# Interface mutations in a minibinder against a Curtobacterium mRNA interferase

The starting design is a 77-residue minibinder with two helices and four strands, modelled with its strands lying against the mRNA interferase of Curtobacterium sp. Leaf261. All structures and binding effects described here are predicted by computation, and none has been measured.

Target sequence: MVIRRGDVHWARLTQTDGLVKRRPVLVVQADRFNRSRIGSVLVVPLTSNTAAGEYPGNVFVPSSVSGLARDSVVTTPEVRSLQRHEVDERIAELPLSLVRDVDRGLRLVLGL

Starting binder sequence: DLRELLRRRGLYFKIRVYIGGRPLRVTAYLDKNDRIRLYFRVPLRDGGVRVVNRSEFSDEEIERIIEAIIREIRRRR

The two are predicted to dock like this:
């Protein structure tokens, strides 16, 4: 399975209660790391709670673009490090304009 | 037709419009049934934004928003 920055994948995320849920994530790790032997992948989850678009740095993604059943929001503060085996099938490649919006959101929330 | 314009632009378009002198950020897109959808954010005085539903706008306001979107899509390149 090829993992590329800007792609949306299903992934297995451990919640605060210890339960694992299958959720969509956006790969935000740079491709030179994705092509390396590093065992981890940096991702940001998407939520179907579209009111989350109120939060600074979050990015609204229409379902027709994400390939998901519902409209969603990329939750940029929720950066996660997953093992490669926790990243499942690719759903879609986001358009570059939305990836650039996510880049701006990440810079904002990370203070860069 | 807005649907055809959205198909040419890759199924979504983001725009800032003014309704009643207030800025409104709109994402216009096609859903999986090829129906036009609008996602609204309203800037607040404190610098934040609020996501608002279509129901907060009159039919006349929606028509003006759609017309503004069409004008801006046609104007860009």
């Amino acid at each position: 399975m090829v993992i590329r920055r800007g792609d949306v994948h299903w992934a297995r995320l451990t919640q605060t209660d210890g339960l694992v849920k299958r959720r969509p994530v956006l790969v935000v790790q740079a491709d030179r790391f994705n092509r390396s032997r590093i065992g981890s992948v940096l991702v940001v989850p998407l939520t179907s709670n579209t009111a989350a678009g109120e939060y600074p740095g979050n990015v609204f993604v229409p379902s027709s673009v994400s390939g998901l059943a519902r409209d969603s929001v990329v939750t940029t503060p929720e950066v996660r490090s997953l093992q490669r085996h926790e990243v499942d099938e690719r759903i879609a490649e986001l358009p570059l304009s939305l990836v650039r919006d996510v880049d701006r959101g990440l810079r904002l929330v990370l203070g860069l | 037709d807005l649907r055809e314009l959205l198909r040419r632009r890759g199924l979504y378009f983001k725009i800032r419009v003014y309704i009643g002198g207030r800025p409104l950020r709109v994402t216009a897109y096609l859903d999986k049934n090829d129906r036009i959808r609008l996602y609204f954010r309203v800037p607040l005085r404190d610098g934040g934004v609020r996501v608002v539903n279509r129901s907060e706008f009159s039919d006349e306001e929606i028509e003006r928003i759609i017309e503004a979107i069409i004008r801006e899509i046609r104007r860009r390149r």

At the centre of the interface, binder T27, Y29 and Y39 gather around target F60. Y29 also meets target P62 and hydrogen-bonds to D71, while Y39 rests against target T50 and bonds to its backbone. On one side, binder Y12 lies against target V65, P95 and L98 and hydrogen-bonds to S97, and binder K14 forms a salt bridge with target D101. The backbone of binder L30 bonds to target S64, and binder K32 reaches across target S63 to the backbone of L68. On the other side, V49 and V51 of the binder's fourth strand run alongside target E54, with V51 also touching target A51 and G53.

Each step mutates the best design so far, called the reference, and is compared with it.

## The strand edges and the patch around target L98

Step 1 makes the mutation V49->Y in the binder's fourth strand, where the valine rests against target E54. The result is a predicted gain, and the variant becomes the reference. Y49 keeps the contact and adds a hydrogen bond between its backbone and that of E54, while binder R41 gains a bond to the backbone of target G53. The larger side chain may settle this edge of the sheet into a position that favors bonding to the target's main chain.

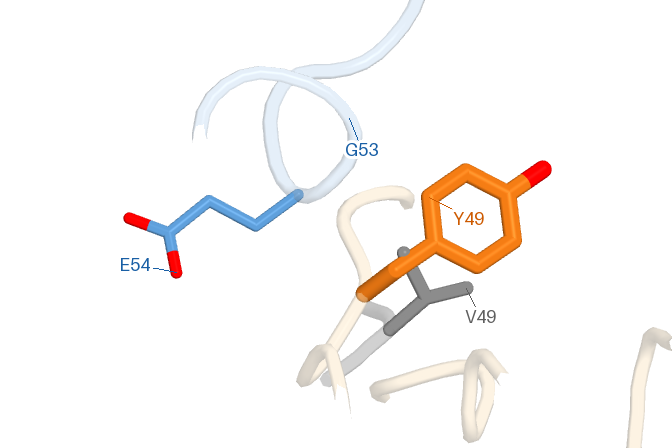
V49->Y is shown beside target G53 and E54, with the old side chain in gray, the new one in orange and target residues in blue. The close-ups each come from a single predicted structure, whose polar contacts are dashed; the text goes by what most predictions agree on, which may be fewer bonds.

Step 2 introduces Y12->W in the first strand. In the reference, this tyrosine touches target P95 and L98 and hydrogen-bonds to S97. The variant underperforms in silico and is dropped. W12 lies against target V65, S97 and L98, but the P95 contact and the hydrogen bond are gone, and binder L11 loses touch with target S64. The double ring is probably too bulky to fit without displacing its neighbours.

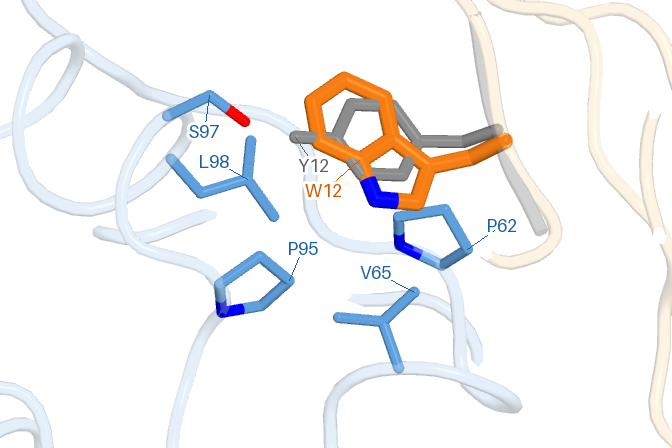
Y12->W is shown among target P62, V65, P95, S97 and L98.

In step 3, D31->L replaces a second-strand aspartate that only grazes target S64. A large predicted loss follows, and the reference stands. The variant cannot be placed on the target with confidence, so its contacts are unknown. The aspartate's marginal contact does not explain so large an effect, though its short, charged side chain may help shape the adjoining binder loop.

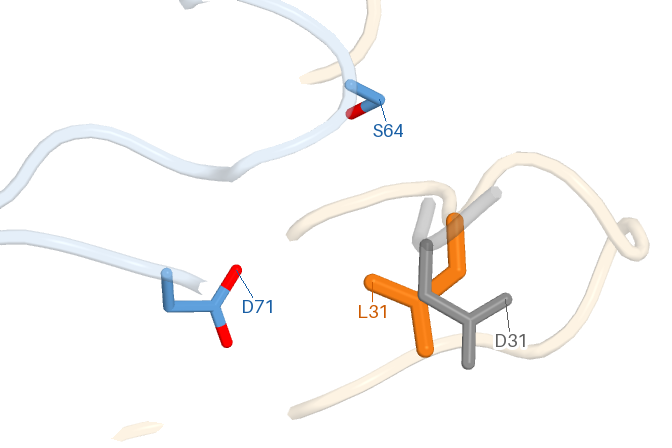
D31->L is laid onto the reference pose, near target S64 and D71.

Step 4 tests R41->N in the third strand, where the arginine hydrogen-bonds to the backbone of target G53. This is predicted to diminish binding sharply, so R41 stays. N41 makes only faint contact with G53, and binder L11 no longer touches target S64. Asparagine can also donate hydrogen bonds, but it appears too short to span this gap.

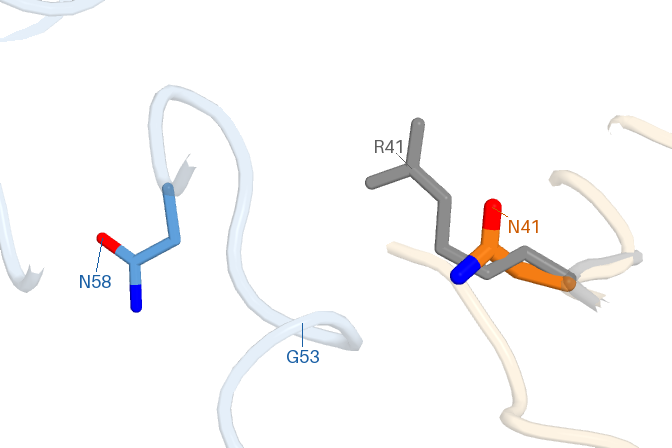
R41->N is shown with target G53 and N58.

Step 5 returns to the first strand with Y12->F, at the tyrosine that touches target P95 and L98 and bonds to S97. The modelled interface improves, and F12 joins Y49 in the reference. The phenylalanine gives up the hydrogen bond, keeps both nonpolar contacts and also reaches target V65. Taken with the tryptophan result, this suggests that the fit of a single ring against the hydrophobic patch matters more than the bond to S97.

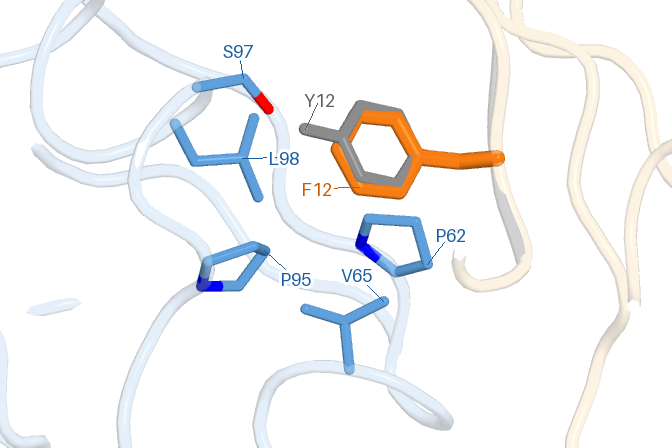
Y12->F is shown among target P62, V65, P95, S97 and L98.

## Polar contacts and the surrounding sheet

Step 6 makes P43->H at a third-strand position with no lasting contact to the target. The mutation is predicted to be neutral and is not kept. The histidine does not engage the target either, which probably accounts for the lack of effect.

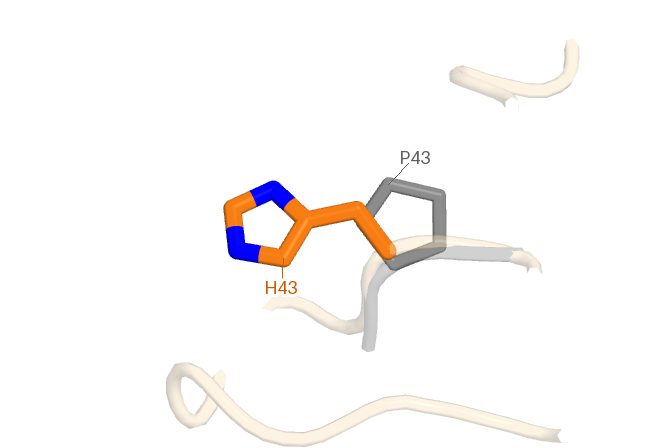
P43->H is shown with no target residue close enough to draw.

Step 7 combines R8->Q in the first helix, K14->T in the first strand and V42->L in the third. Of the original residues, only K14 engages the target, through its salt bridge with D101. The combination is predicted to be deleterious and is set aside. None of the new residues makes a stable target contact, so the salt bridge disappears, and binder R41 also loses its bond to target G53. Removal of the charge pair is a plausible cause, but its effect cannot be separated from those of the other mutations.

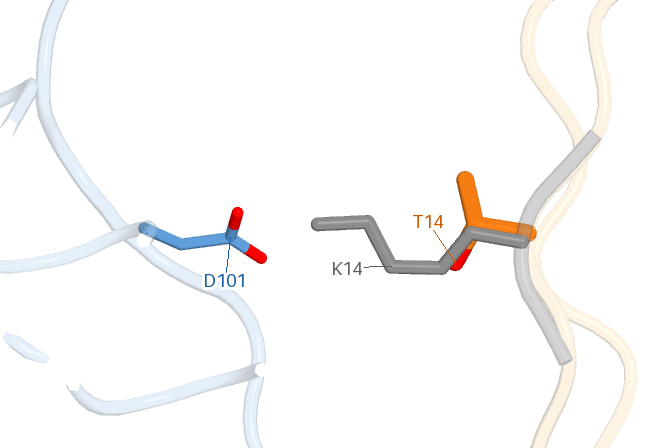
K14->T is shown opposite target D101.

Step 8 brings together D31->N, K32->M and G48->S. In the reference, D31 brushes target S64, K32 lies along target S63 and S64 and bonds to the backbone of L68, and G48 lightly touches target E54 and P56. The modelled interface deteriorates, and the reference is unchanged. N31 and S48 keep the same faint contacts, while M32 still meets S63 and S64 but has no amino group to bond with L68. That missing bond may contribute, as may the loss of charge at binder position 31, but no single mutation is isolated.

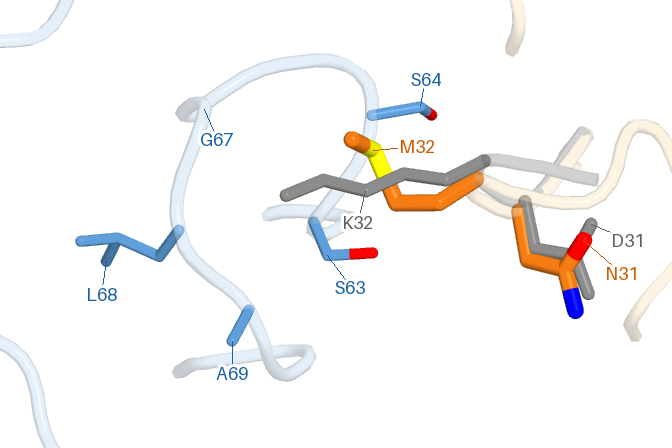
K32->M and D31->N are shown with target S63, S64, G67, L68 and A69.

Step 9 applies F40->I in the third strand, R50->K in the fourth and N53->K in the following loop. R50 skims target E54, and the other two have no persistent target contact. The variant outperforms the reference in silico, and all three mutations are carried forward. K50 remains at the fringe of E54, I40 and K53 do not engage the target, and binder V51 loses its contact with target A51. These contacts do not explain the gain, which belongs to the set as a whole.

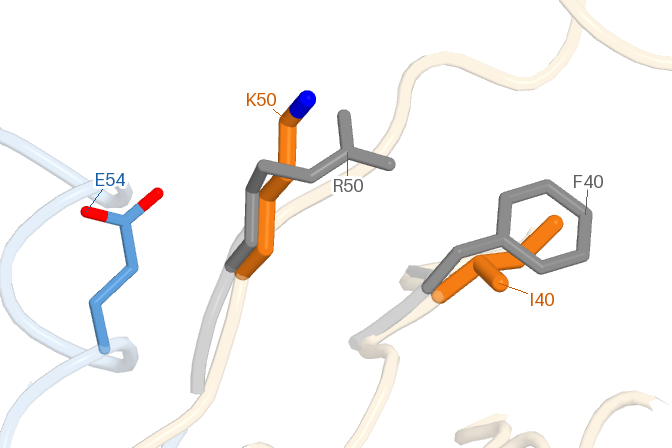
R50->K and F40->I are shown with target E54.

In step 10, R74->L alters a residue of the second helix that has no regular contact with the target. Predicted binding is essentially unchanged, and R74 is retained. The leucine likewise stays clear of the target, so the position seems to matter little to the interface.

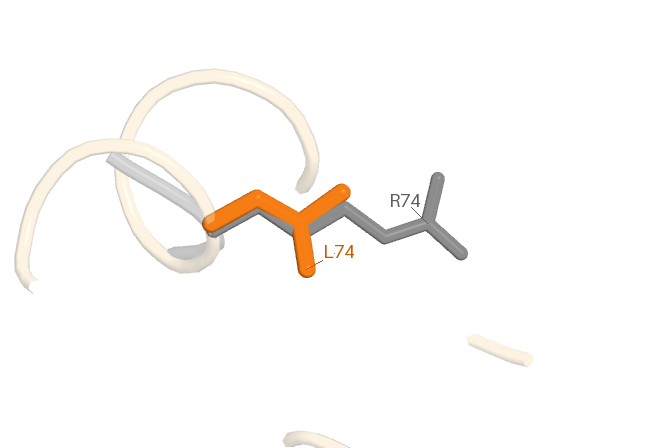
R74->L is shown with no target residue within drawing range.

## The central sheet and the loop beside target S64

Step 11 combines K14->R, Y39->V and K50->A. K14 pairs with target D101, Y39 lies against target T50 and F60 and bonds to the T50 backbone, and K50 just reaches target E54. Together the mutations are predicted to be strongly deleterious, and they are discarded. No reliable binding arrangement emerges, so new contacts cannot be assigned. Valine has neither the reach nor the hydroxyl of tyrosine, which makes Y39->V a reasonable suspect, although the other two mutations may share responsibility.

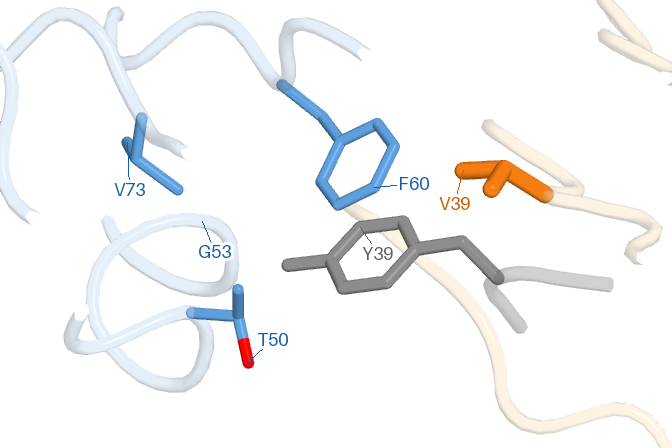
Y39->V is shown with target T50, G53, F60 and V73.

Step 12 places N33->K in the binder loop next to K32, where the asparagine has no settled target contact. There is neither a predicted gain nor a loss, and the reference stays. K33 also finds no partner on the target, which suggests that the added positive charge has little to act on.

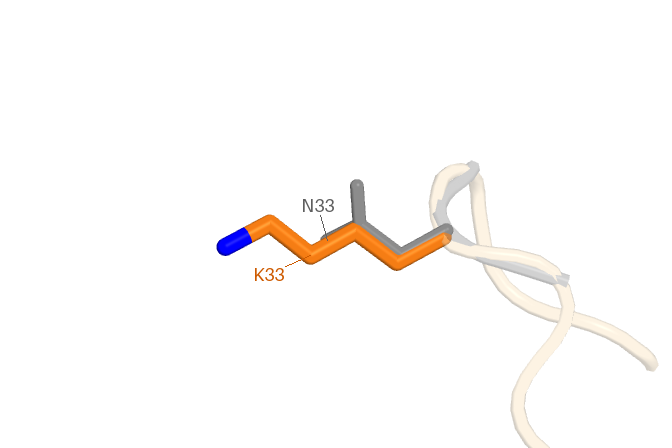
N33->K is shown with no target residue near enough to include.

Step 13 tests D31->E, lengthening the aspartate that grazes target S64 while keeping its charge. The outcome is a predicted loss, and D31 remains. E31 has no stable target contact, and neighbouring binder K32 loses its contact with target S63. Charge alone therefore seems insufficient. Since the leucine variant and the combination containing asparagine also underperform, aspartate's length and charge may together help position the loop that carries K32.

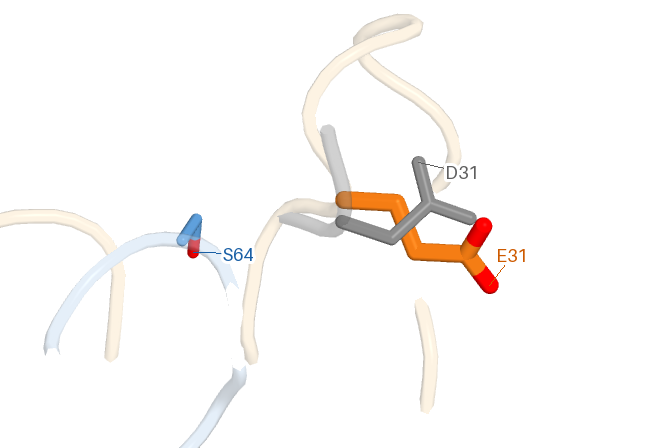
D31->E is shown next to target S64.

## The rim and outer surfaces

Step 14 makes K50->R, restoring the starting residue where the lysine lightly touches target E54. The variant performs on a par with the reference in silico, and K50 is kept. The arginine makes the same marginal contact. Because the two basic residues appear interchangeable here, the gain in step 9 more likely comes from F40->I, N53->K or both.

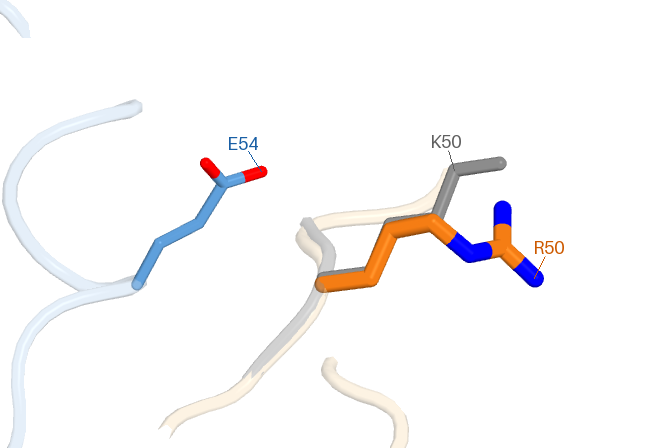
K50->R is shown beside target E54.

Step 15 combines D1->M and R76->S, near the ends of the binder, with Y18->V in the first strand. None of the original residues holds a contact with the target. The set is predicted to be neutral and is not adopted. The replacements also stay out of the interface, which is probably why these changes in charge and size have little net effect.

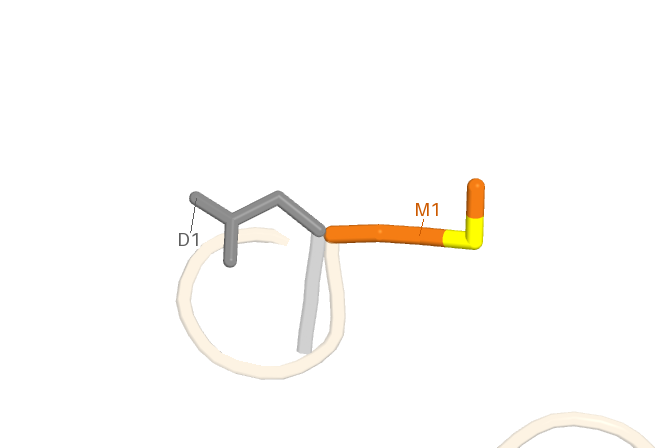
D1->M is shown with no target residue close enough to appear.

Step 16 joins Y18->V with R25->N in the second strand and I66->K in the second helix, all at positions without sustained target contact. The modelled interface neither improves nor deteriorates, and the reference is retained. No new residue engages the target, consistent with that result. The comparison does not establish how a lysine in place of a hydrophobic residue affects the binder's own stability.

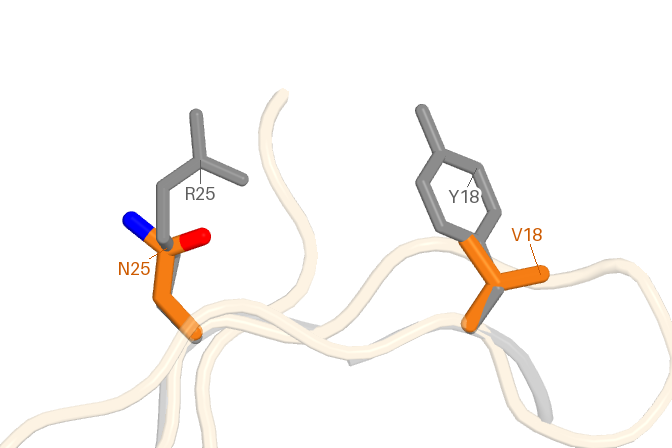
Y18->V and R25->N are shown with no target residue in drawing range.

Step 17 examines R25->N alone, replacing an arginine that has no enduring contact with the target. Predicted binding again stays about level, and the mutation is not carried forward. N25 makes no stable contact either, so the charge at this position appears dispensable for the modelled interface.

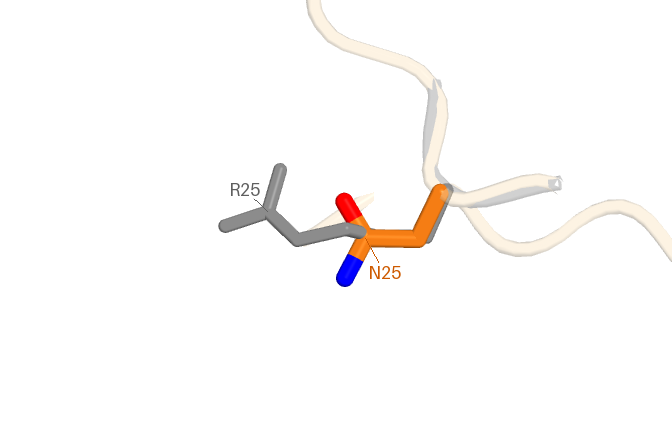
R25->N is shown with no target residue near enough to draw.

## The whole interface

The best design overall is the reference established in step 9. It carries Y12->F, F40->I, V49->Y, R50->K and N53->K, outperforms the starting design in silico by a wide margin, and has a confidently predicted interface.

Final binder sequence: DLRELLRRRGLFFKIRVYIGGRPLRVTAYLDKNDRIRLYIRVPLRDGGYKVVKRSEFSDEEIERIIEAIIREIRRRR

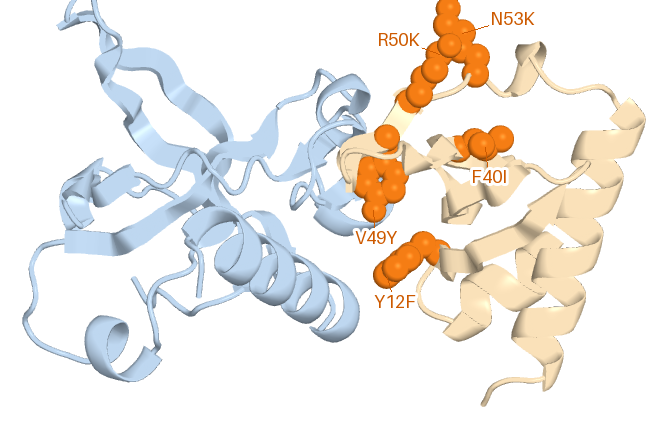
The final complex is shown with the target in pale blue, the binder in pale orange and the side chains that differ from the start as orange spheres.

The predictions favor a binder sheet that covers target F60 with T27, Y29 and Y39, the tyrosines also hydrogen-bonding to target D71 and the T50 backbone, respectively. Support for this centre comes mainly from its modelled contacts, since none of these residues is mutated alone. The patch formed by target V65, P95 and L98 is best served by a plain aromatic ring at binder position 12, where phenylalanine is preferred to tyrosine and tryptophan. Along target G53 and E54, the favored arrangement has tyrosine at binder position 49, backbone hydrogen bonds from positions 49 and 51, and the long reach of arginine at 41.

Near target S64, the predictions favor aspartate at binder position 31 despite its slight contact, flanked by the backbone bond from L30 and by a lysine at 32 that reaches the backbone of target L68. A lysine at binder position 14 supplies the charge partner for target D101. The evidence for both lysines comes from combined mutations, as does that for keeping binder I40 and K53.

The predictions argue against a bulkier ring at binder position 12, a short side chain at 41 and replacement of D31, even by glutamate. They also disfavor combinations that strip the contacts of K14, K32 or Y39. The mutations tried at binder positions 1, 18, 25, 33, 43, 66, 74 and 76, all outside the modelled contact surface, offer no predicted benefit.